# What does this hemolysin-type calcium binding protein want from an antibody?

The feature to notice on this target is a phenylalanine in a loop, with an aspartate on one side and an alanine on the other: a greasy ring right beside a negative charge. The target is a hemolysin type calcium binding protein from Nitrosomonas, and the sequence may be only one domain of it. The binder is an antibody Fv, one heavy and one light variable domain.

Target sequence: MDTLIDHDSAPGNVDAVRFLPGISADQIWFQRAGNNLEASVIGTLDKVVIDDWYLGSVNHIERFKTSDGLTLRDWQVDDLVNAMADFALPDLGETMLPPDYASILSATIASHWG

Starting binder, heavy then light: VH: QVQLQESGPGLVKPSETLSLTCTVSGGSIISDDHRLGWIRQPPGKGLEWIGSIYGNGSTKYNPSLKSRVTISVDTSKNQFSLKMNSMTAADTAVYYCARMPLYRPKGSSPNPEDTEDYWGQGTLVTVSS VL: QSALTQPPSVSGAPGQRVAISCTGSSANLSAGVPVHWYQQLPRTAPKLLIYGNSYRPSGVPDRFSGSQSGTSASLVITGLQPEDEADYFCQSKDLTLFAMVFGTGTKVTVL

Co-folded model of the target and the binder:
């Protein structure tokens, strides 16, 4: 697991998934698995599973964060899931988006992570 | 080996709901390497994508149709279905179900099965009063 | 236009070369979105002919080839045969609408 999860439901705190240094937004792959959301690091077996994401917003992690300071909000996730659903997951060891994937996905990724 | 077949009514009255079912044989409808879709073709015209459902449960719909379309899967019957509300004469078309491959990177060497598509024979749906 | 544009028809004698263009927009072909090609024989369902710009699925003869450059993609048939008489559709994705889009279709006639 290449992630550190700081999960706190106390008032004033924000649930987040934080990716380790060296993981950029265009390496994070989102897919639906049944009722769950999966966030994967492409080219690896590392992923975070958020149970029951699709059963209601109460089950959402509110933010995904990269170490270089980008944030993706929970309401933005479905756009990435939908954009990536047409594509096969990059093969193990392919840790960068293939160039033809990037030509399609990079604008959507960049516009959602802020 | 994999075969798809549409079933449902050939005639629908205006404002009614179309319900079509696609039965898949010779393979499972659940696959991370393919997508299931509905495509239609008005007589003498081109193809229009209606929507897709993926093995992971995600759906994606043509934005011009999204408000009146639902695609669902019944894995126990190896079937997926199309419901389309509020039919009009403009919806008269041949309706195809299909299993289509996902996109893969340029220069990859995909398994031959990952590049195959399978289509039903199509069913004409006429919307007439 | 939201659809991919193709010529309505092309024709050639047996053994000749024909090319079918597919022209898109900034939201699809200009963005480098892969193009697929489908062959639709008379009174049949479409069948995938070219995947991902240039890959031929199993069973597709090597006389079919595809390419993509800029806002345009091309399907080329060399050694044209009578069984190639069909409608051909390009297909891509519109990144503004997140929608699968088909081309307008090209009828290939073998003279």
């Amino acid at each position: 697991m290449d992630t550190l999860i700081d999960h706190d439901s106390a008032p004033g705190n924000v649930d987040a998934v934080r990716f380790l240094p060296g993981i950029s937004a265009d390496q994070i792959w989102f897919q639906r698995a049944g009722n769950n959301l999966e966030a994967s690091v492409i080219g690896t077996l590392d992923k975070v599973v958020i149970d029951d994401w699709y059963l209601g917003s109460v089950n959402h992690i509110e933010r995904f964060k990269t170490s270089d300071g980008l944030t993706l909000r929970d309401w933005q996730v479905d756009d990435l899931v939908n954009a990536m659903a047409d594509f096969a997951l990059p093969d193990l060891g392919e840790t960068m988006l293939p160039p033809d994937y990037a030509s399609i996905l990079s604008a959507t990724i960049a516009s959602h992570w802020g | 080996q994999v075969q798809l077949q549409e079933s449902g009514p050939g005639l629908v009255k205006p404002s009614e709901t179309l319900s079509l079912t696609c039965t898949v044989s010779g393979g499972s409808i659940i696959s991370d390497d393919h997508r299931l879709g509905w495509i239609r073709q008005p007589p003498g015209k081109g193809l229009e994508w209606i929507g897709s459902i993926y093995g992971n449960g995600s759906t994606k719909y043509n934005p011009s149709l999204k408000s009146r379309v639902t695609i669902s899967v019944d894995t126990s019957k190896n079937q997926f279905s199309l419901k389309m509300n509020s039919m009009t004469a403009a919806d008269t078309a041949v309706y195809y179900c299909a299993r289509m491959p996902l996109y893969r990177p340029k220069g990859s060497s995909p398994n031959p099965e990952d590049t195959e598509d399978y289509w039903g024979q199509g069913t004409l749906v006429t919307v007439s009063s | 236009q939201s659809a991919l544009t193709q010529p309505p028809s092309v024709s050639g004698a047996p053994g000749q070369r024909v090319a079918i263009s597919c022209t898109g927009s900034s939201a699809n072909l200009s963005a480098g979105v892969p193009v697929h090609w489908y062959q639709q024989l008379p009174r049949t369902a479409p069948k995938l002919l070219i995947y991902g710009n240039s890959y031929r699925p199993s069973g597709v003869p090597d006389r079919f080839s595809g390419s993509q450059s800029g806002t345009s993609a091309s399907l080329v048939i060399t050694g044209l045969q009578p069984e190639d008489e069909a409608d051909y559709f390009c297909q891509s994705k519109d990144l503004t609408l997140f929608a699968m889009v088909f081309g307008t279709g090209t009828k290939v006639t073998v003279l």

That phenylalanine is F87, between D86 and A88. Nearby are helical residues such as N82, D100, Y101 and I104, and a strand carrying R32. Acidic side chains are common here (D79, D86, D91, D100). Binder residues are labelled heavy or light below, everything else is target, and numbering simply runs along each chain.

Nothing here was measured: the structures are computed, and each mutation's effect was inferred from how a structure prediction model rated the interface. For the starting design, the model did not settle on a way of docking, so no contacts can be read from it.

## 1. Heavy P105L

The mutation replaced a proline in CDR-H3, the long central loop of the heavy chain, with leucine. With no settled docking, P105 had no contacts to report.

So, the P105L variant versus the reference: it was predicted to bind weaker, and the starting design stayed as the reference. L105 had no reliable contacts either. One possible reason is that leucine lacks proline's rigid ring, leaving the loop freer to move.

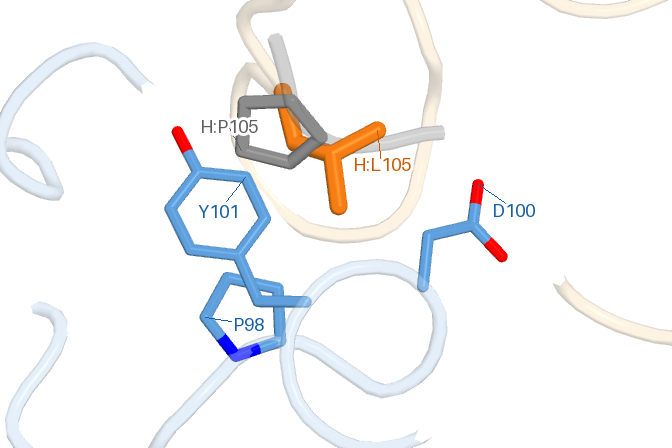
Close-up of heavy P105L, with the old side chain gray, the new one orange and target residues P98, D100 and Y101 blue. These views use one predicted model apiece and draw its polar contacts as dashes; the text goes by what most predictions agree on, which may be fewer bonds.

## 2. Heavy P105N

The same proline was changed to asparagine, which is polar and also lacks the ring. Again, there were no dependable contacts for P105 beforehand.

Applied to this binder, P105N was predicted to be detrimental to binding the target, so the reference did not change. The model still found no settled docking. The result is compatible with a need for proline's stiffness, though no contact demonstrates it.

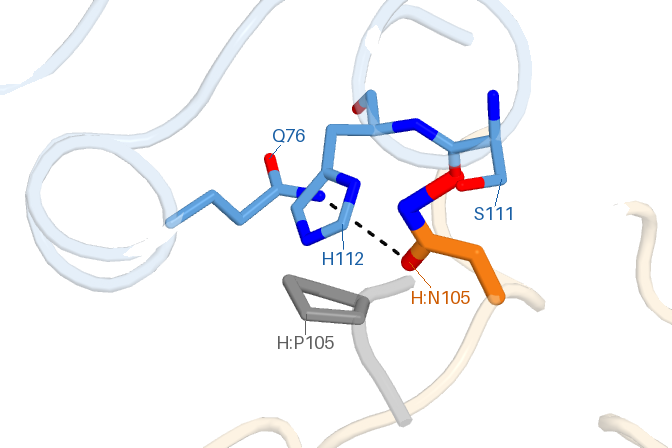
Close-up of heavy P105N, the old binder laid onto the new pose, with target residues Q76, S111 and H112.

## 3. Heavy Y54T

This mutation was in CDR-H2, swapping a large aromatic tyrosine for a small threonine that keeps a hydroxyl group. Y54 had no readable contacts in the reference.

Predicted target affinity of the Y54T variant, set against the reference: similar. The starting design was kept. T54 had no readable contacts either, so nothing structural explains the tie. It says little about what Y54 might do in a well-defined complex.

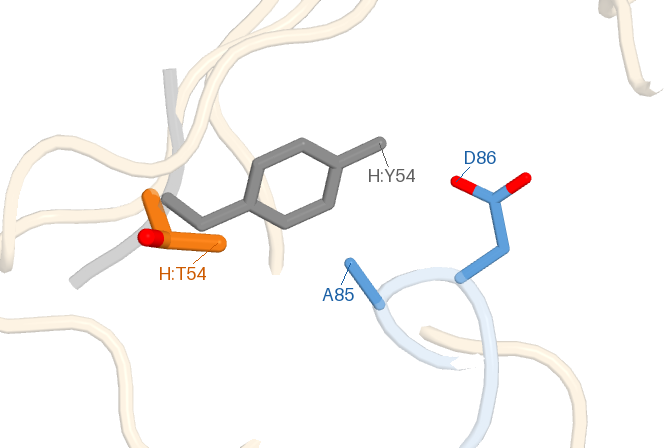
Close-up of heavy Y54T, with target residues A85 and D86.

## 4. Heavy P105G

Back to position 105, this time with glycine, which has no side chain and is the most flexible residue. The reference proline still had no contacts that could be trusted.

So, the P105G variant versus the reference: weaker binding was predicted, and the reference stood. No contacts emerged for G105. Leucine, asparagine and glycine differ in size and polarity but all lack the proline ring, so lost rigidity remains a reasonable guess for all three.

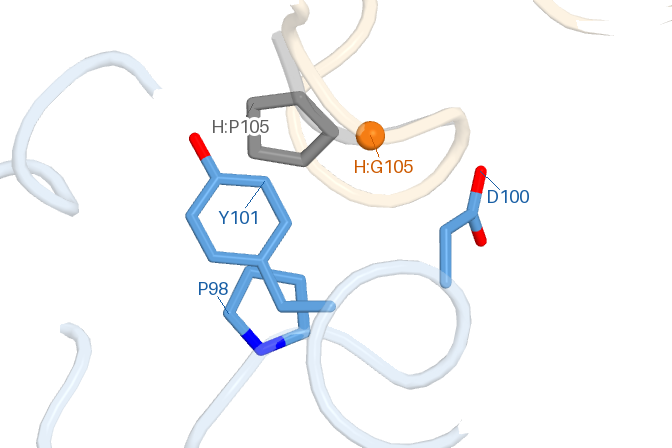
Close-up of heavy P105G, with target residues P98, D100 and Y101.

## 5. Heavy Y103R

Y103 is another CDR-H3 residue. The mutation replaced its aromatic ring with a long, positively charged arginine. Its role at the interface could not yet be seen.

Applied to this binder, Y103R was predicted to be detrimental to binding the target, and it was not carried forward. With no settled docking before or after, the contacts cannot say why. Losing the aromatic ring is one candidate.

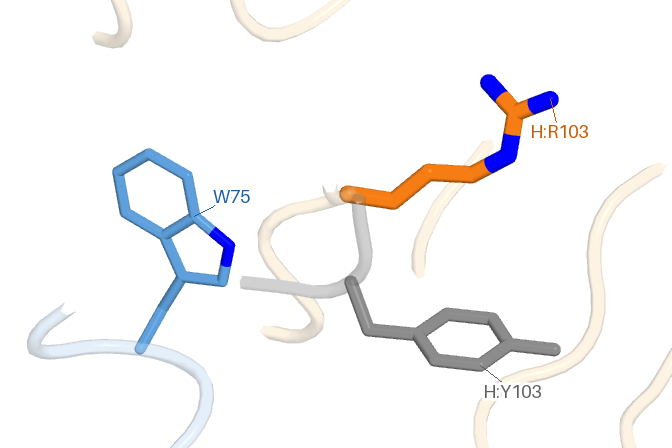
Close-up of heavy Y103R, the old binder laid onto the new pose, with target residue W75.

## 6. Heavy L102W

Here the leucine next to Y103 became tryptophan, the bulkiest side chain available. L102 had no readable contacts in the reference.

The L102W variant's predicted affinity for the target, compared with the reference, was lower. The starting design remained the reference, and W102 gained no dependable contacts. Tryptophan may simply be too large for this spot, but that is a guess from size alone.

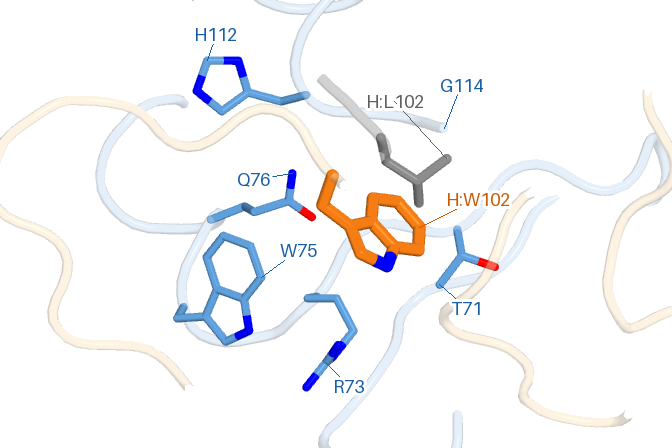
Close-up of heavy L102W, the old binder laid onto the new pose, with target residues T71, R73, W75, Q76, H112 and G114.

## 7. Light P34F

This mutation moved to the light chain, exchanging a proline in CDR-L1 for phenylalanine. P34, like everything else in the reference, had no defined contacts.

So, the P34F variant versus the reference: it was predicted to bind far tighter, and it became the new reference. The model now settled on a docked arrangement, with light F34 lying against F87, D100 and I104. The likely reason is that a flat, hydrophobic ring suits F87 and I104. As this was the only change, the gain belongs to it.

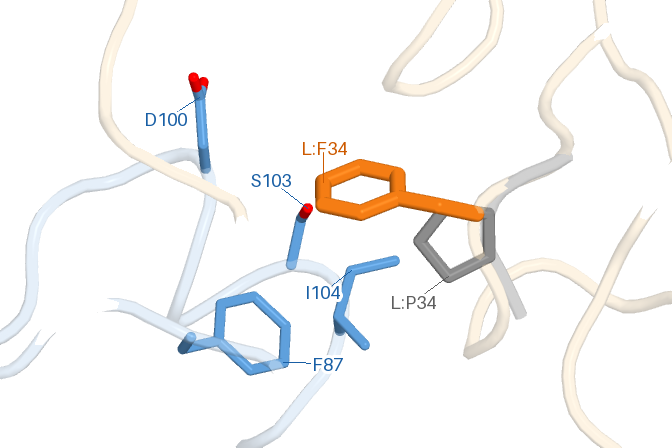
Close-up of light P34F, the old binder laid onto the new pose, with target residues F87, D100, S103 and I104.

## 8. Heavy L102I

With a defined complex to work from, the role of L102 could be seen: it nestled against D86, F87 and A88. The mutation to isoleucine kept the size and greasiness but moved the branch closer to the backbone.

Applied to this binder, L102I was predicted to be strongly detrimental to binding the target, and the P34F design stayed as the reference. The docked arrangement was no longer clear, so I102 had no contacts to compare. Since size and polarity barely changed, the side chain's shape is the likely culprit.

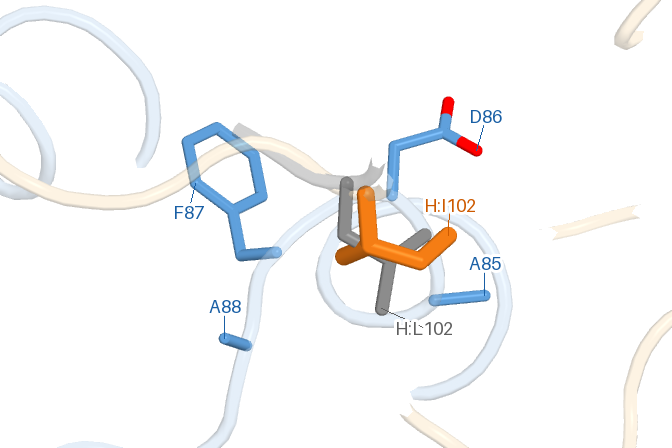
Close-up of heavy L102I, with target residues A85, D86, F87 and A88.

## 9. Heavy R35K

R35, in CDR-H1, formed a salt bridge with D86. The mutation to lysine kept the positive charge on a slimmer side chain.

Predicted target affinity of the R35K variant, set against the reference: higher. It became the new reference, now carrying light F34 and heavy K35. K35 made the same salt bridge with D86, so the listed contacts do not explain the improvement. They show only that the charge pairing survived.

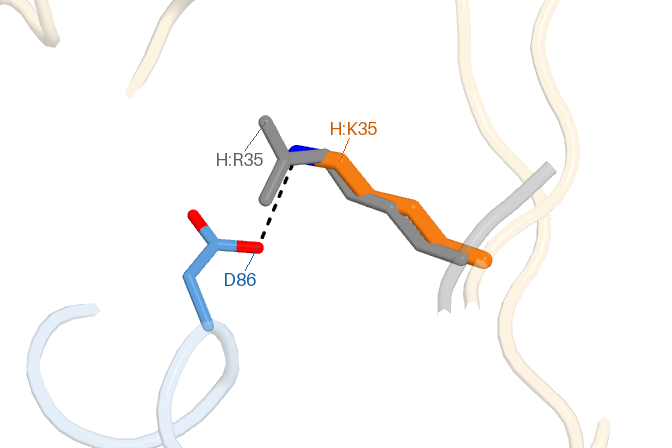
Close-up of heavy R35K, with target residue D86.

## 10. Heavy L102I

The same leucine-to-isoleucine change was tried again, now alongside K35. L102 was still in contact with D86, F87 and A88.

So, the L102I variant versus the reference: weaker binding was predicted, and L102 was retained. This time the complex stayed defined and I102 touched the same three residues. Elsewhere, the backbone of heavy Y103 lost its hydrogen bond to Y101 and heavy R104 lost a salt bridge with D91, while the backbone of heavy K106 gained a hydrogen bond to D100. Isoleucine's different shape may have disturbed the neighbouring loop.

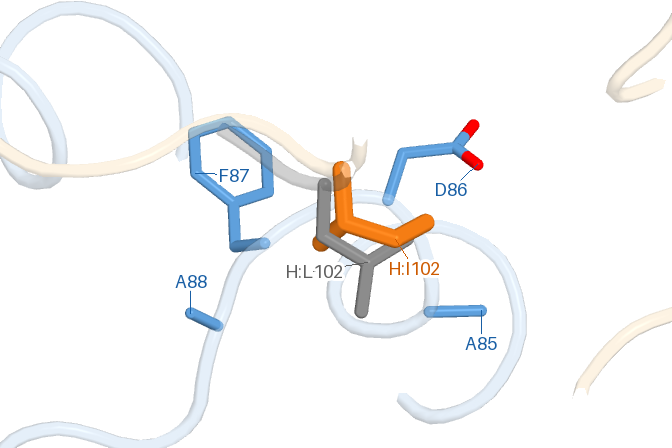
Close-up of heavy L102I, with target residues A85, D86, F87 and A88.

## 11. Heavy S58L

S58 sits in CDR-H2, where its small polar side chain rested against R32. The mutation put a larger, hydrophobic leucine there.

Applied to this binder, S58L was predicted to be highly beneficial for binding the target, and it became the new reference. L58 kept the contact with R32 and added V81, a natural partner for a greasy side chain. Nearby, heavy K60 now touched N82, hydrogen-bonded to its backbone and formed a salt bridge with D86. Two contacts were lost: the salt bridge from heavy R104 to D91 and the hydrogen bond from light K93 to the backbone of N82. The added hydrophobic contact is a likely contributor to the gain.

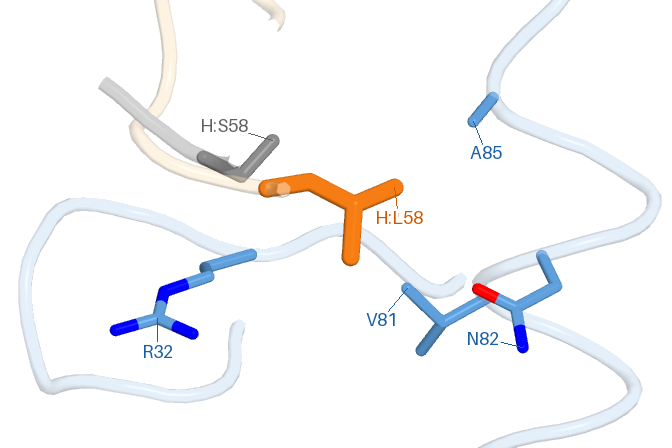
Close-up of heavy S58L, with target residues R32, V81, N82 and A85.

## 12. Heavy R104F

In the new reference, R104 in CDR-H3 lay against A88. The mutation replaced its long, charged side chain with an aromatic ring.

The R104F variant's predicted affinity for the target, compared with the reference, was far lower, so R104 stayed. The docked arrangement became unclear, leaving F104 with no contacts to read. A single contact with an alanine hardly accounts for so large a drop. Losing a positive charge near an acidic surface may have contributed.

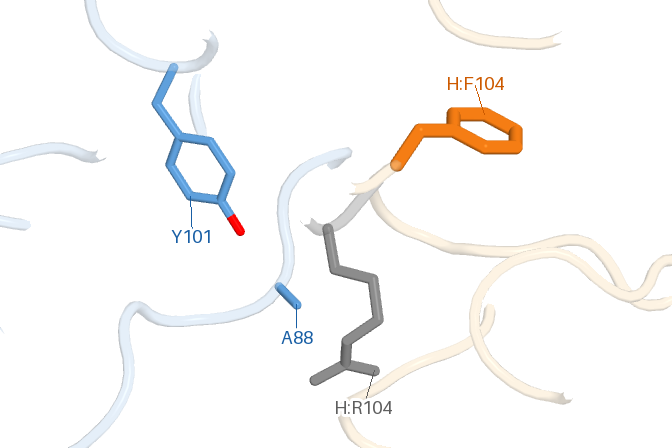
Close-up of heavy R104F, the variant laid onto the earlier design's pose, with target residues A88 and Y101.

## 13. Light G32K

G32, in CDR-L1, only grazed S103 and I104. The mutation gave this bare position a long, positively charged side chain.

So, the G32K variant versus the reference: they were predicted to bind about the same, and the reference was left unchanged. K32 reached A107, but an alanine offers nothing for its charge to pair with, which may be why the extra contact brought no benefit.

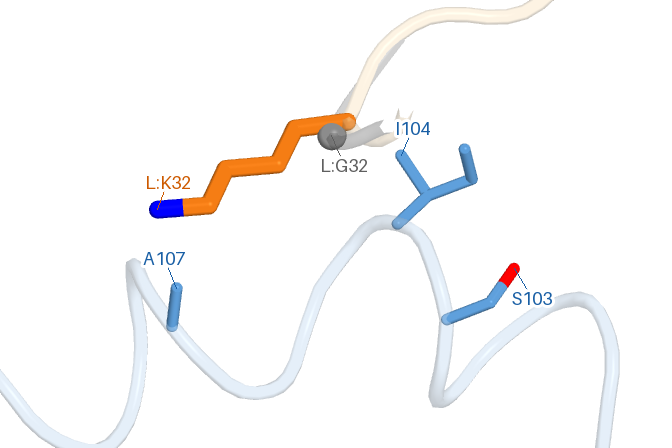
Close-up of light G32K, with target residues S103, I104 and A107.

## 14. Heavy S108R

S108, further along CDR-H3, made only a marginal contact with D91. Arginine brought both reach and positive charge.

Applied to this binder, S108R was predicted to be neutral for binding the target, and it was not adopted. R108 did form salt bridges with D91 and E94. The cost of pulling charged groups away from water may have offset their value.

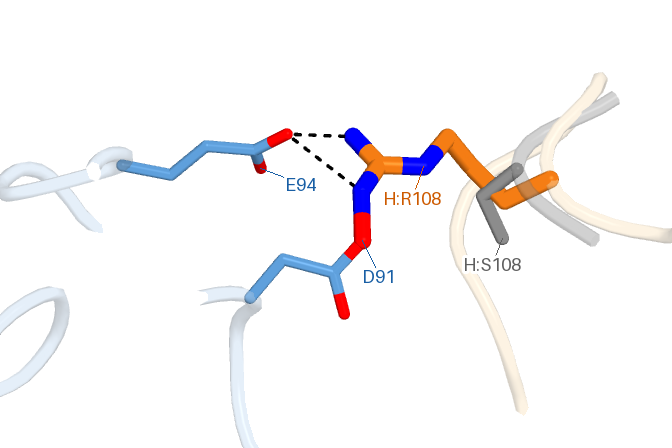
Close-up of heavy S108R, with target residues D91 and E94.

## 15. Heavy Y103R

This mutation had been tried before there was a defined complex. Now Y103 could be seen at the centre of things: it touched F87, D100 and Y101, its side chain hydrogen-bonded to D100, and its backbone hydrogen-bonded to D86, A88 and Y101.

Predicted target affinity of the Y103R variant, set against the reference: far lower. Y103 was kept. R103 retained the backbone bonds and the contact with F87, but lost its contacts with D100 and Y101, including the side-chain hydrogen bond. Light F34 also lost its contact with D100, while the backbone of heavy K106 gained a hydrogen bond to D100. Arginine probably cannot replace tyrosine's aromatic ring here.

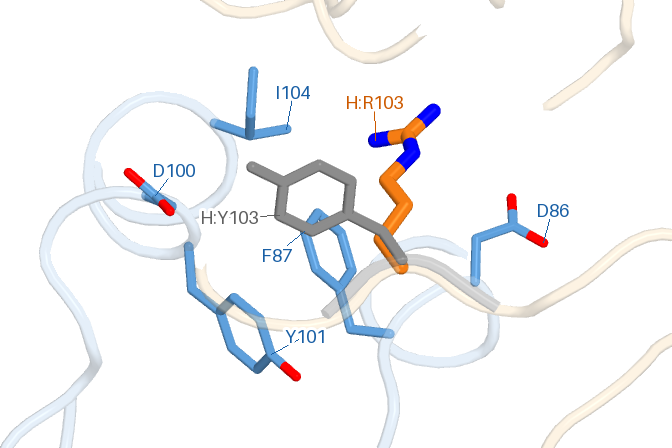
Close-up of heavy Y103R, with target residues D86, F87, D100, Y101 and I104.

## The best design

The overall best was the variant from trial 11, which carries light P34F, heavy R35K and heavy S58L. It was predicted to bind far better than the starting design, through a confidently modelled interface.

Final binder, heavy then light: VH: QVQLQESGPGLVKPSETLSLTCTVSGGSIISDDHKLGWIRQPPGKGLEWIGSIYGNGLTKYNPSLKSRVTISVDTSKNQFSLKMNSMTAADTAVYYCARMPLYRPKGSSPNPEDTEDYWGQGTLVTVSS VL: QSALTQPPSVSGAPGQRVAISCTGSSANLSAGVFVHWYQQLPRTAPKLLIYGNSYRPSGVPDRFSGSQSGTSASLVITGLQPEDEADYFCQSKDLTLFAMVFGTGTKVTVL

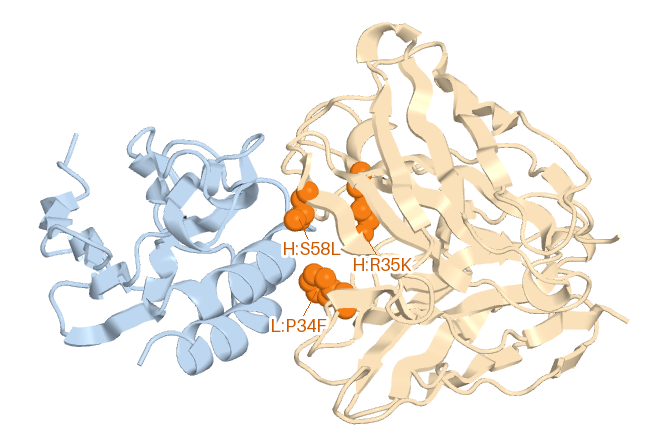
The whole final complex, with the target pale blue, the binder pale orange and the side chains that differ from the start shown as orange spheres.

## What this target wants from a binder

The predictions favor an aromatic side chain at light 34, where phenylalanine meets F87, D100 and I104. They also favor a hydrophobic one at heavy 58, where leucine reaches V81 while staying against R32.

D86 wants positive charge. Heavy K35, heavy K60 and light K93 all pair with it in the final model. Lysine was preferred to arginine at heavy 35, for reasons the contacts do not show, and the other two lysines were never varied.

In CDR-H3, the predictions favor keeping leucine at 102, since tryptophan and isoleucine both did worse, and tyrosine at 103, since arginine failed twice. R104 also looks worth keeping, though only phenylalanine was tried there. Proline at 105 outranked leucine, asparagine and glycine, and in the final model it touches P98 and Y101. Those comparisons came before the docking was defined, so the reason remains tentative. The same caution applies to Y54: threonine tied with it early on, but in the final model Y54 contacts A85 and D86 and hydrogen-bonds to D86.

What to avoid is disturbing the 102 to 105 stretch, or assuming that any added contact helps. New charge at light 32 and heavy 108 reached the target, yet neither was predicted to improve binding.